The target is the Clp R domain of the chaperone ClpB from Chlamydia trachomatis serovar D: MEKFSDAVSEALEKAFELAKNSKHSYVTENHLLKSLLQNPGSLFCLVIKDVHGNLGLLTSAVDDALRREPTVVEGTAVASPSPSLQQLLLNAHQEARSMGDEYLSGDHLLLAFWRSTKEPFASWRKTVKTTSEALKELITKLRQG

The starting binder is a nanobody, numbered sequentially rather than by an antibody scheme: EVQLVESGGGLVQPGGSLRLSCAASGFTFDLYSMGWFRQAPGQEREFVALINPLIGLTDYEDSAKGRFTISRDNAKNTVYLQMNSLKPEDTGVYFCAADRKGGREVSDYIYWGQGTQVTVSS

This is the structural model for those sequences.
């Protein structure tokens, strides 16, 4: 089973903290996405830049989505991973396995996001002229050089 | 302060079952991988099972597959190991372990319990 890279583990921790501090009942893929976008030097952001994705537009859309997330009115409930976040992570795991990697990293997360139907990423990715297959080929080339 | 406290060990006949529990405190349980290791007399600690944080994917050493089930209850900060179809080769001290990343190696885990004895003997 592939381990989370240090960068992915840190992003997940920040996503969990964001949901808790925002009093959201779920840690969603958008919490994870926000955490990933806060590190512009990360592999996740670098690949997006390489395919000419507009990170500013994505960040704004993610912030809007998080503002609309329902809050817990009262209680001590700890945020739980949403079903869609769990599915995203399972898909990223499958990408890492298919590529023969020991670690699940930002590039596998990006491939999983490219298949996600969840907003705002699903609409945002249509502004980037690439396919899932072309993105995987690019990631493979970046690993070689 | 971090504590991992195992329970549920004991003496059982071959083919029997045991359920181990590990109660955790002192860290955010949801963010940690949890593992079970065993140590037979004169042997090094060996990987048995792990369950990763958040999504709950599991991994097992080969002889445990189909017989053992690791699970976690995040509301109770507890990890479990259900052991079925026990064999004399399963005898040893079972340790609960925790780390943010986890893995199959002893060195992958920073926090450890004191262990609980499991003896499979006729």
């Amino acid at each position: 089973m592939e381990k989370f890279s240090d960068a992915v583990s840190e992003a997940l921790e920040k996503a969990f903290e964001l949901a808790k501090n925002s009093k959201h009942s779920y840690v969603t893929e958008n919490h994870l996405l926000k955490s990933l976008l806060q590190n512009p030097g990360s592999l996740f952001c670098l690949v997006i830049k390489d395919v000419h994705g507009n990170l500013g537009l994505l960040t704004s859309a993610v912030d809007d989505a998080l503002r609309r997330e329902p809050t817990v009115v009262e209680g001590t409930a700890v945020a739980s991973p949403s079903p869609s976040l769990q599915q995203l992570l399972l898909n990223a795991h499958q990408e890492a396995r298919s590529m023969g990697d020991e670690y699940l990293s930002g590039d596998h997360l990006l491939l999983a996001f490219w298949r996600s139907t969840k907003e705002p990423f699903a609409s945002w990715r249509k502004t980037v002229k690439t396919t899932s297959e072309a993105l995987k080929e690019l990631i493979t080339k970046l690993r070689q050089g | 302060e971090v504590q991992l406290v195992e329970s549920g060990g004991g003496l059982v006949q071959p083919g029997g079952s045991l359920r181990l529990s590990c109660a955790a405190s002192g860290f955010t349980f949801d963010l940690y991988s949890m593992g079970w290791f065993r140590q037979a007399p004169g042997q090094e600690r060996e990987f048995v099972a792990l369950i990763n944080p958040l999504i709950g994917l599991t991994d097992y050493e080969d002889s445990a597959k189909g017989r053992f089930t690791i699970s976690r209850d995040n509301a109770k900060n507890t990890v479990y190991l259900q052991m079925n179809s026990l064999k004399p080769e399963d005898t040893g001290v079972y340790f609960c372990a925790a780390d943010r990343k986890g893995g199959r190696e002893v060195s992958d885990y920073i926090y450890w319990g004191q262990g609980t004895q499991v003896t499979v003997s006729s």

At the site, the binder's CDR1 and CDR2 loops cover a largely hydrophobic surface that includes target M1, L12, F16, P81, L89 and L90. CDR3 forms salt bridges with target K3, D6 and E13.

Each effect below rests on a model's assessment of the interface, so structures and outcomes are computed rather than measured. Every candidate is built from and compared with the reference, the best design so far.

We begin with G to E at position 103 in CDR3, where the glycine grazes target K3. The binder is predicted to hold the target more loosely than the reference does, so the glycine stays. No reliable pose emerges to explain why, though the loop may need glycine's flexibility or small size.

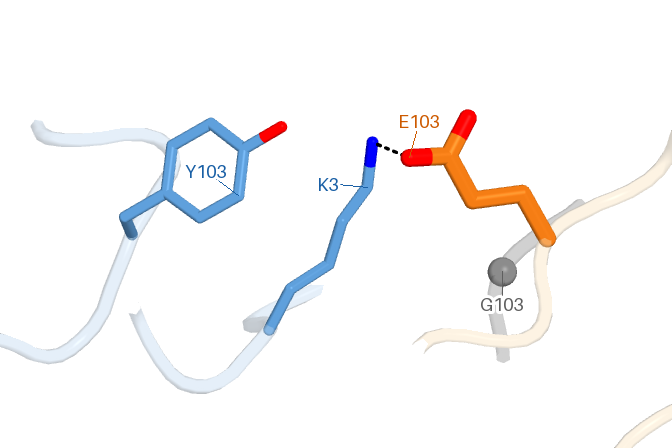
G to E at position 103, with the old residue gray, the new one orange, and target K3 and Y103 blue. Throughout, dashed lines are the polar contacts of just the one model drawn; some don't hold up in repeat predictions, and the text doesn't count them.

The next candidate combines P to Q at position 53 with K to S at position 101. Binder P53 brushes target F4, and K101 forms a salt bridge with target D6. Predicted engagement intensifies greatly, and this becomes the reference. Q53 rests against target F4, while S101 hydrogen-bonds to that residue's backbone. Binder L31 and I55 also gain contacts with target L12 and L90, respectively, and N52 hydrogen-bonds to target H93. A closer overall fit may outweigh the lost salt bridge, but neither replacement can be credited alone.

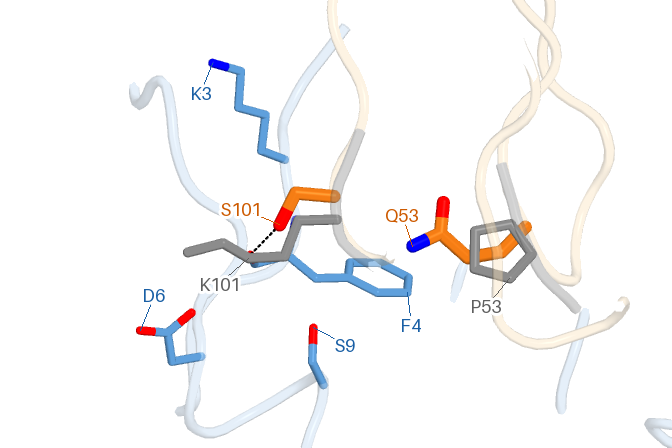
P to Q at position 53 and K to S at position 101, with target K3, F4, D6 and S9.

In CDR2, L to N at position 54 accompanies L to M at position 57. Binder L54 lies against target L12, F16, P81 and L89, and binder L57 against target M1, L90 and H93. The prediction classes the pair as strongly affinity-reducing, and it is dropped. The pose is uncertain. A polar asparagine plausibly suits this hydrophobic patch poorly, although the methionine may share the blame.

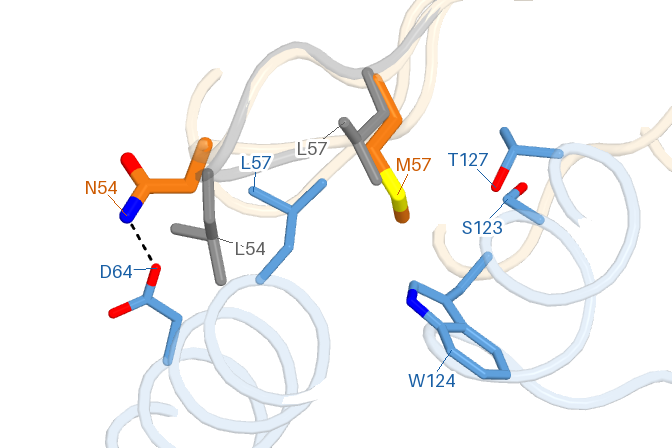
L to N at position 54 and L to M at position 57, with the old binder overlaid on the new pose and target L57, D64, S123, W124 and T127.

T to L at position 58 alters a residue that only skims target M1. The expected effect is probably weaker binding, so the threonine stays. The leucine finds no lasting contact, and the binder shifts. Its D30 gains a salt bridge with target K20 and its Q53 reaches target P81 and Q86, but L50 and N52 leave target M1, and N52 loses its bond to target H93. The gains apparently fail to cover the losses.

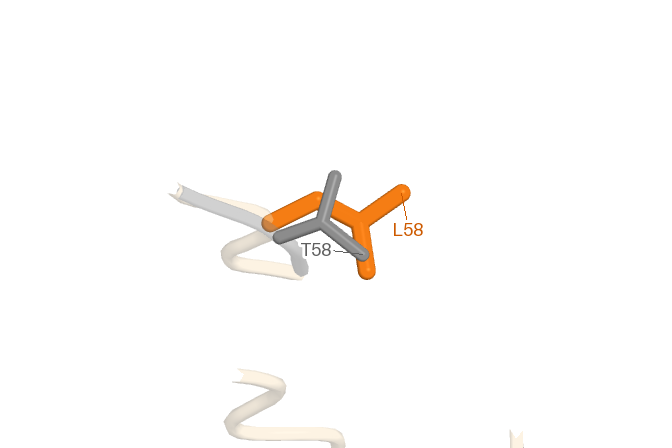
T to L at position 58, with the old binder overlaid on the new pose.

Now take L to I at position 54, where leucine touches target L12, F16, P81 and L89 and makes a backbone hydrogen bond to target Q86. With the reference as baseline, predicted affinity rises, and the replacement is carried forward. Isoleucine keeps the same hydrophobic partners, though the hydrogen bond is absent from this model. Branching nearer the backbone may fit the patch better or steady the loop.

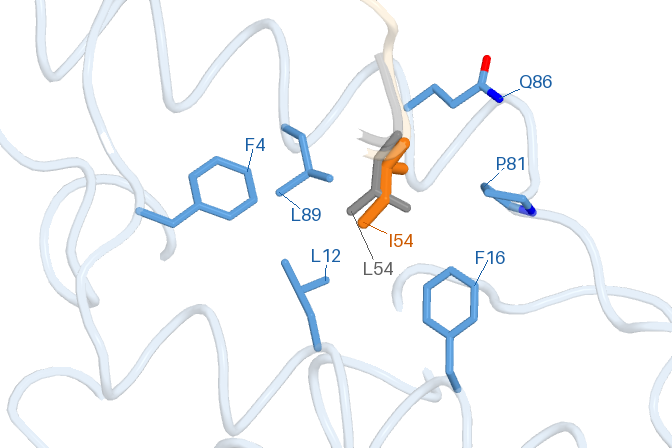
L to I at position 54, with target F4, L12, F16, P81, Q86 and L89.

D to E at position 30 lengthens a CDR1 side chain that leans on target F16. The calculations indicate a roughly neutral effect on complex formation, and the reference stands. Glutamate keeps both the contact and the charge, which may be why little changes. Binder R100 gains a hydrogen bond to the backbone of target S9, without evident benefit.

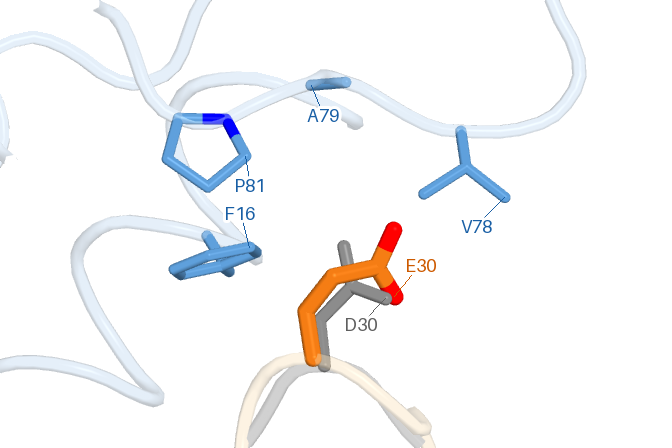
D to E at position 30, with target F16, V78, A79 and P81.

Another candidate pairs S to A at position 33 with D to S at position 99. Neither original residue touches the target consistently. The modelled hold is far looser than that of the reference, and the pair is set aside. No dependable pose results, so contacts cannot explain the loss. Either residue might help shape the binder's own loops.

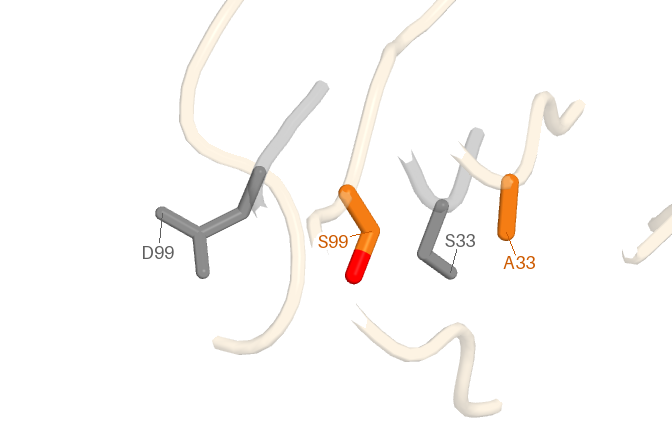
S to A at position 33 and D to S at position 99.

L to M at position 31 changes a CDR1 residue nestled against L12, E13 and F16 on a target helix. Predicted engagement fades sharply, so the leucine remains. The model cannot place this binder with confidence. Methionine is also hydrophobic, which suggests that leucine's branched shape matters here.

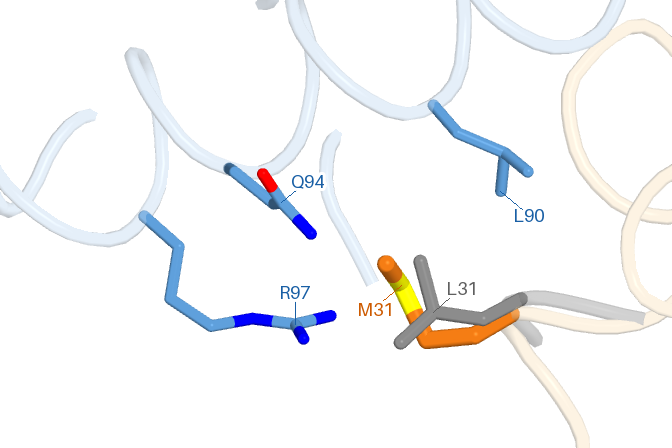
L to M at position 31, with the old binder overlaid on the new pose and target L90, Q94 and R97.

L to M at position 31 then appears alongside G to M at position 103, altering both that helix contact and the glycine beside target K3. The computed classification is strongly affinity-reducing, and neither is kept. The pose is again unresolved. Since M31 alone produces a large drop, this says little about M103.

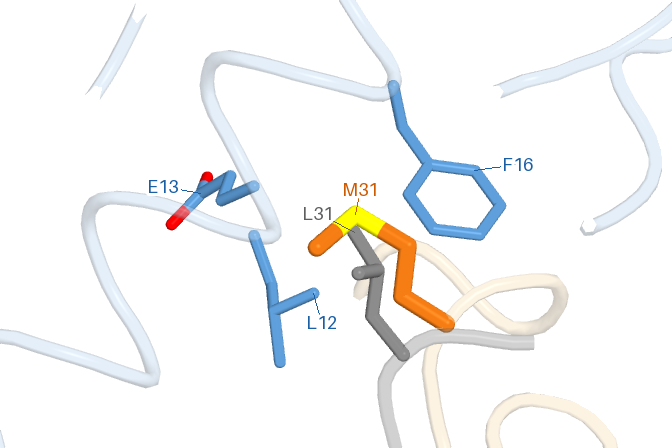
L to M at position 31, with target L12, E13 and F16.

Next comes S to A at position 33 alone, at a CDR1 position with no stable target contact. Binding is predicted to get stronger, and this candidate becomes the reference. Alanine makes no stable contact either, so the benefit may come through packing within the binder. The earlier paired loss now points to the replacement of D99, alone or in combination with A33.

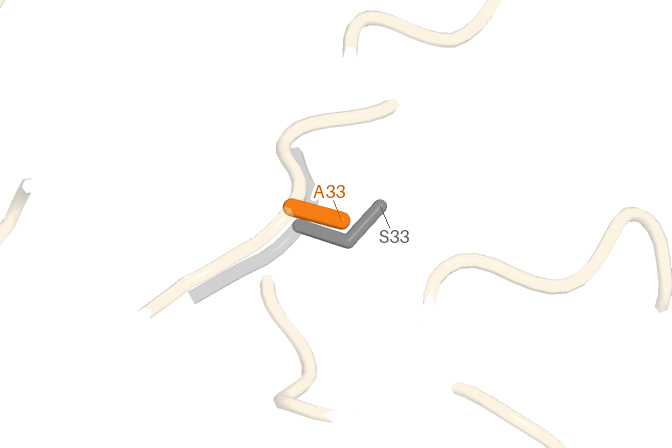
S to A at position 33.

I to V at position 54 is tried with S to Q at position 101. In the reference, I54 covers its hydrophobic patch and shows the backbone bond to target Q86, while S101 touches target K3 and bonds backbone to backbone with target F4. Against that baseline, predicted affinity falls steeply, and both replacements are discarded. The smaller valine no longer reaches target L12 or F16. Q101 hydrogen-bonds to target F4 and S9, but binder R100 loses its hold on S9 and N52 its bond to target H93. Thinner packing and a bulkier residue at 101 could both contribute.

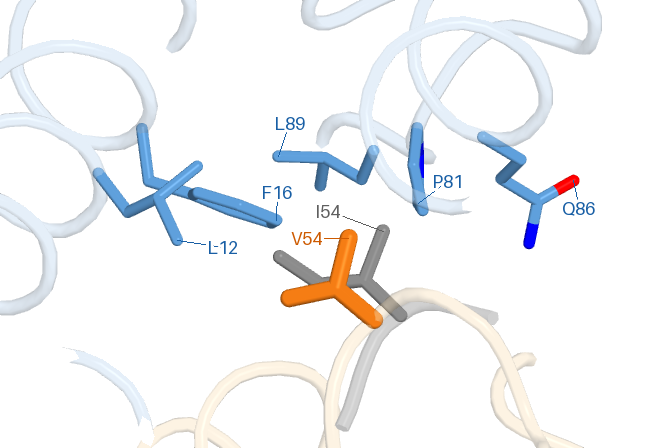
I to V at position 54, with target L12, F16, P81, Q86 and L89.

D to L at position 30 puts a hydrophobic side chain where aspartate meets target F16. The calculations indicate that this disfavors complex formation, so the aspartate stays. Leucine touches target F16 and P81, but binder I54 loses target F16 and its bond to Q86, and S101 changes how it bonds to target F4. The new leucine may disturb I54 by competing for the same surface.

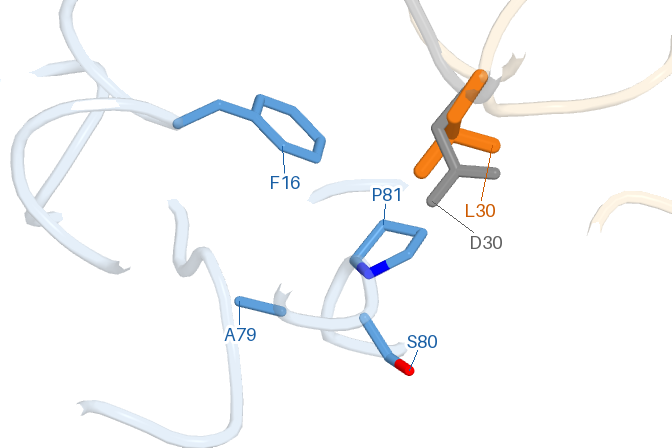
D to L at position 30, with target F16, A79, S80 and P81.

I to E at position 110 introduces a charge at a CDR3 position with no persistent target contact. The binder is predicted to hold on far more loosely than the reference, which is retained. There is no trustworthy pose to interpret, but the isoleucine may support CDR3 through internal hydrophobic packing.

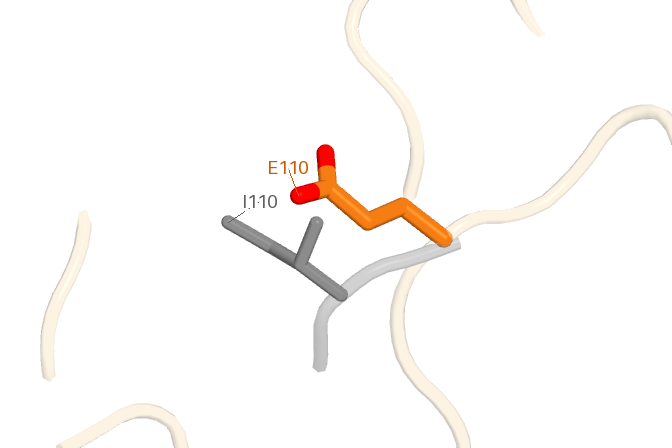
I to E at position 110.

I to L at position 54 restores the original residue where isoleucine meets target L12, F16, P81, Q86 and L89. Engagement is expected to fade, and isoleucine stays. Leucine keeps all these partners, while binder I55 gains target H93 and R100 loses its backbone hydrogen bond to target S9. The result agrees with the earlier comparison of these isomers and suggests a preference of shape.

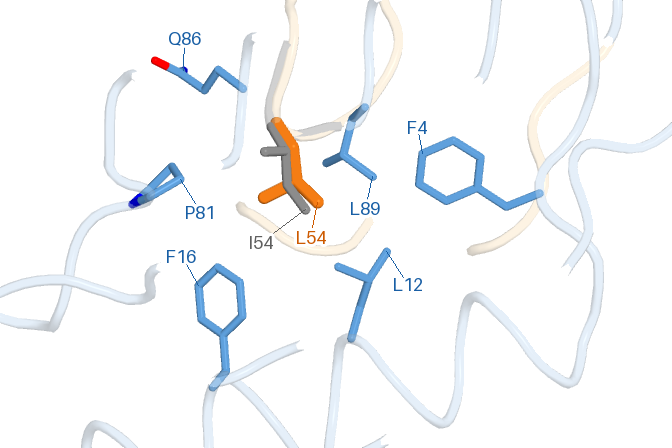
I to L at position 54, with target F4, L12, F16, P81, Q86 and L89.

The best design overall is: EVQLVESGGGLVQPGGSLRLSCAASGFTFDLYAMGWFRQAPGQEREFVALINQIIGLTDYEDSAKGRFTISRDNAKNTVYLQMNSLKPEDTGVYFCAADRSGGREVSDYIYWGQGTQVTVSS

It carries S to A at position 33, P to Q at position 53, L to I at position 54 and K to S at position 101. Its interface is modelled with confidence, and its predicted binding is far better than that of the starting binder.

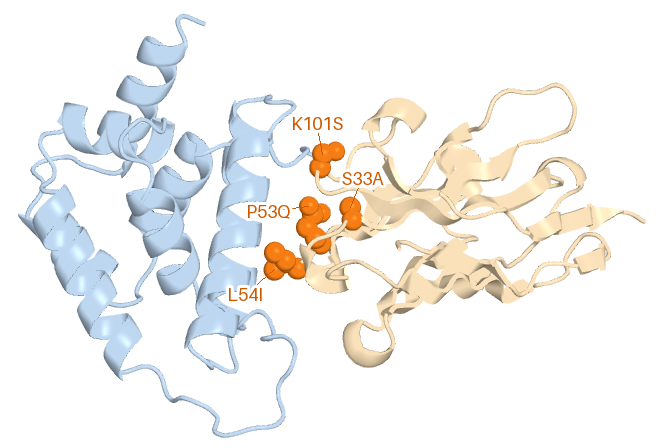
The whole final complex, with the target pale blue, the binder pale orange, and side chains that differ from the start as orange spheres.

For this target, the predictions favor branched hydrophobic side chains over the surface around its L12 and F16: leucine at binder position 31 and isoleucine at 54. Binder L50, I55 and L57 extend that cover across target M1, L89 and L90, and N52 hydrogen-bonds to target H93. Near target F4, the favored pairing is glutamine at 53 with a small, polar serine at 101, while binder R100 and D108 supply opposite charges to target E13 and K3. An acidic residue suits position 30, and alanine suits 33.

The predictions argue against methionine at 31, leucine at 30, glutamate at 103 and probably leucine at 58. Smaller or polar residues at 54 also look unfavorable, though they appear only in paired replacements. Binder I110 and probably D99 are best preserved, even though neither makes steady contact with the target.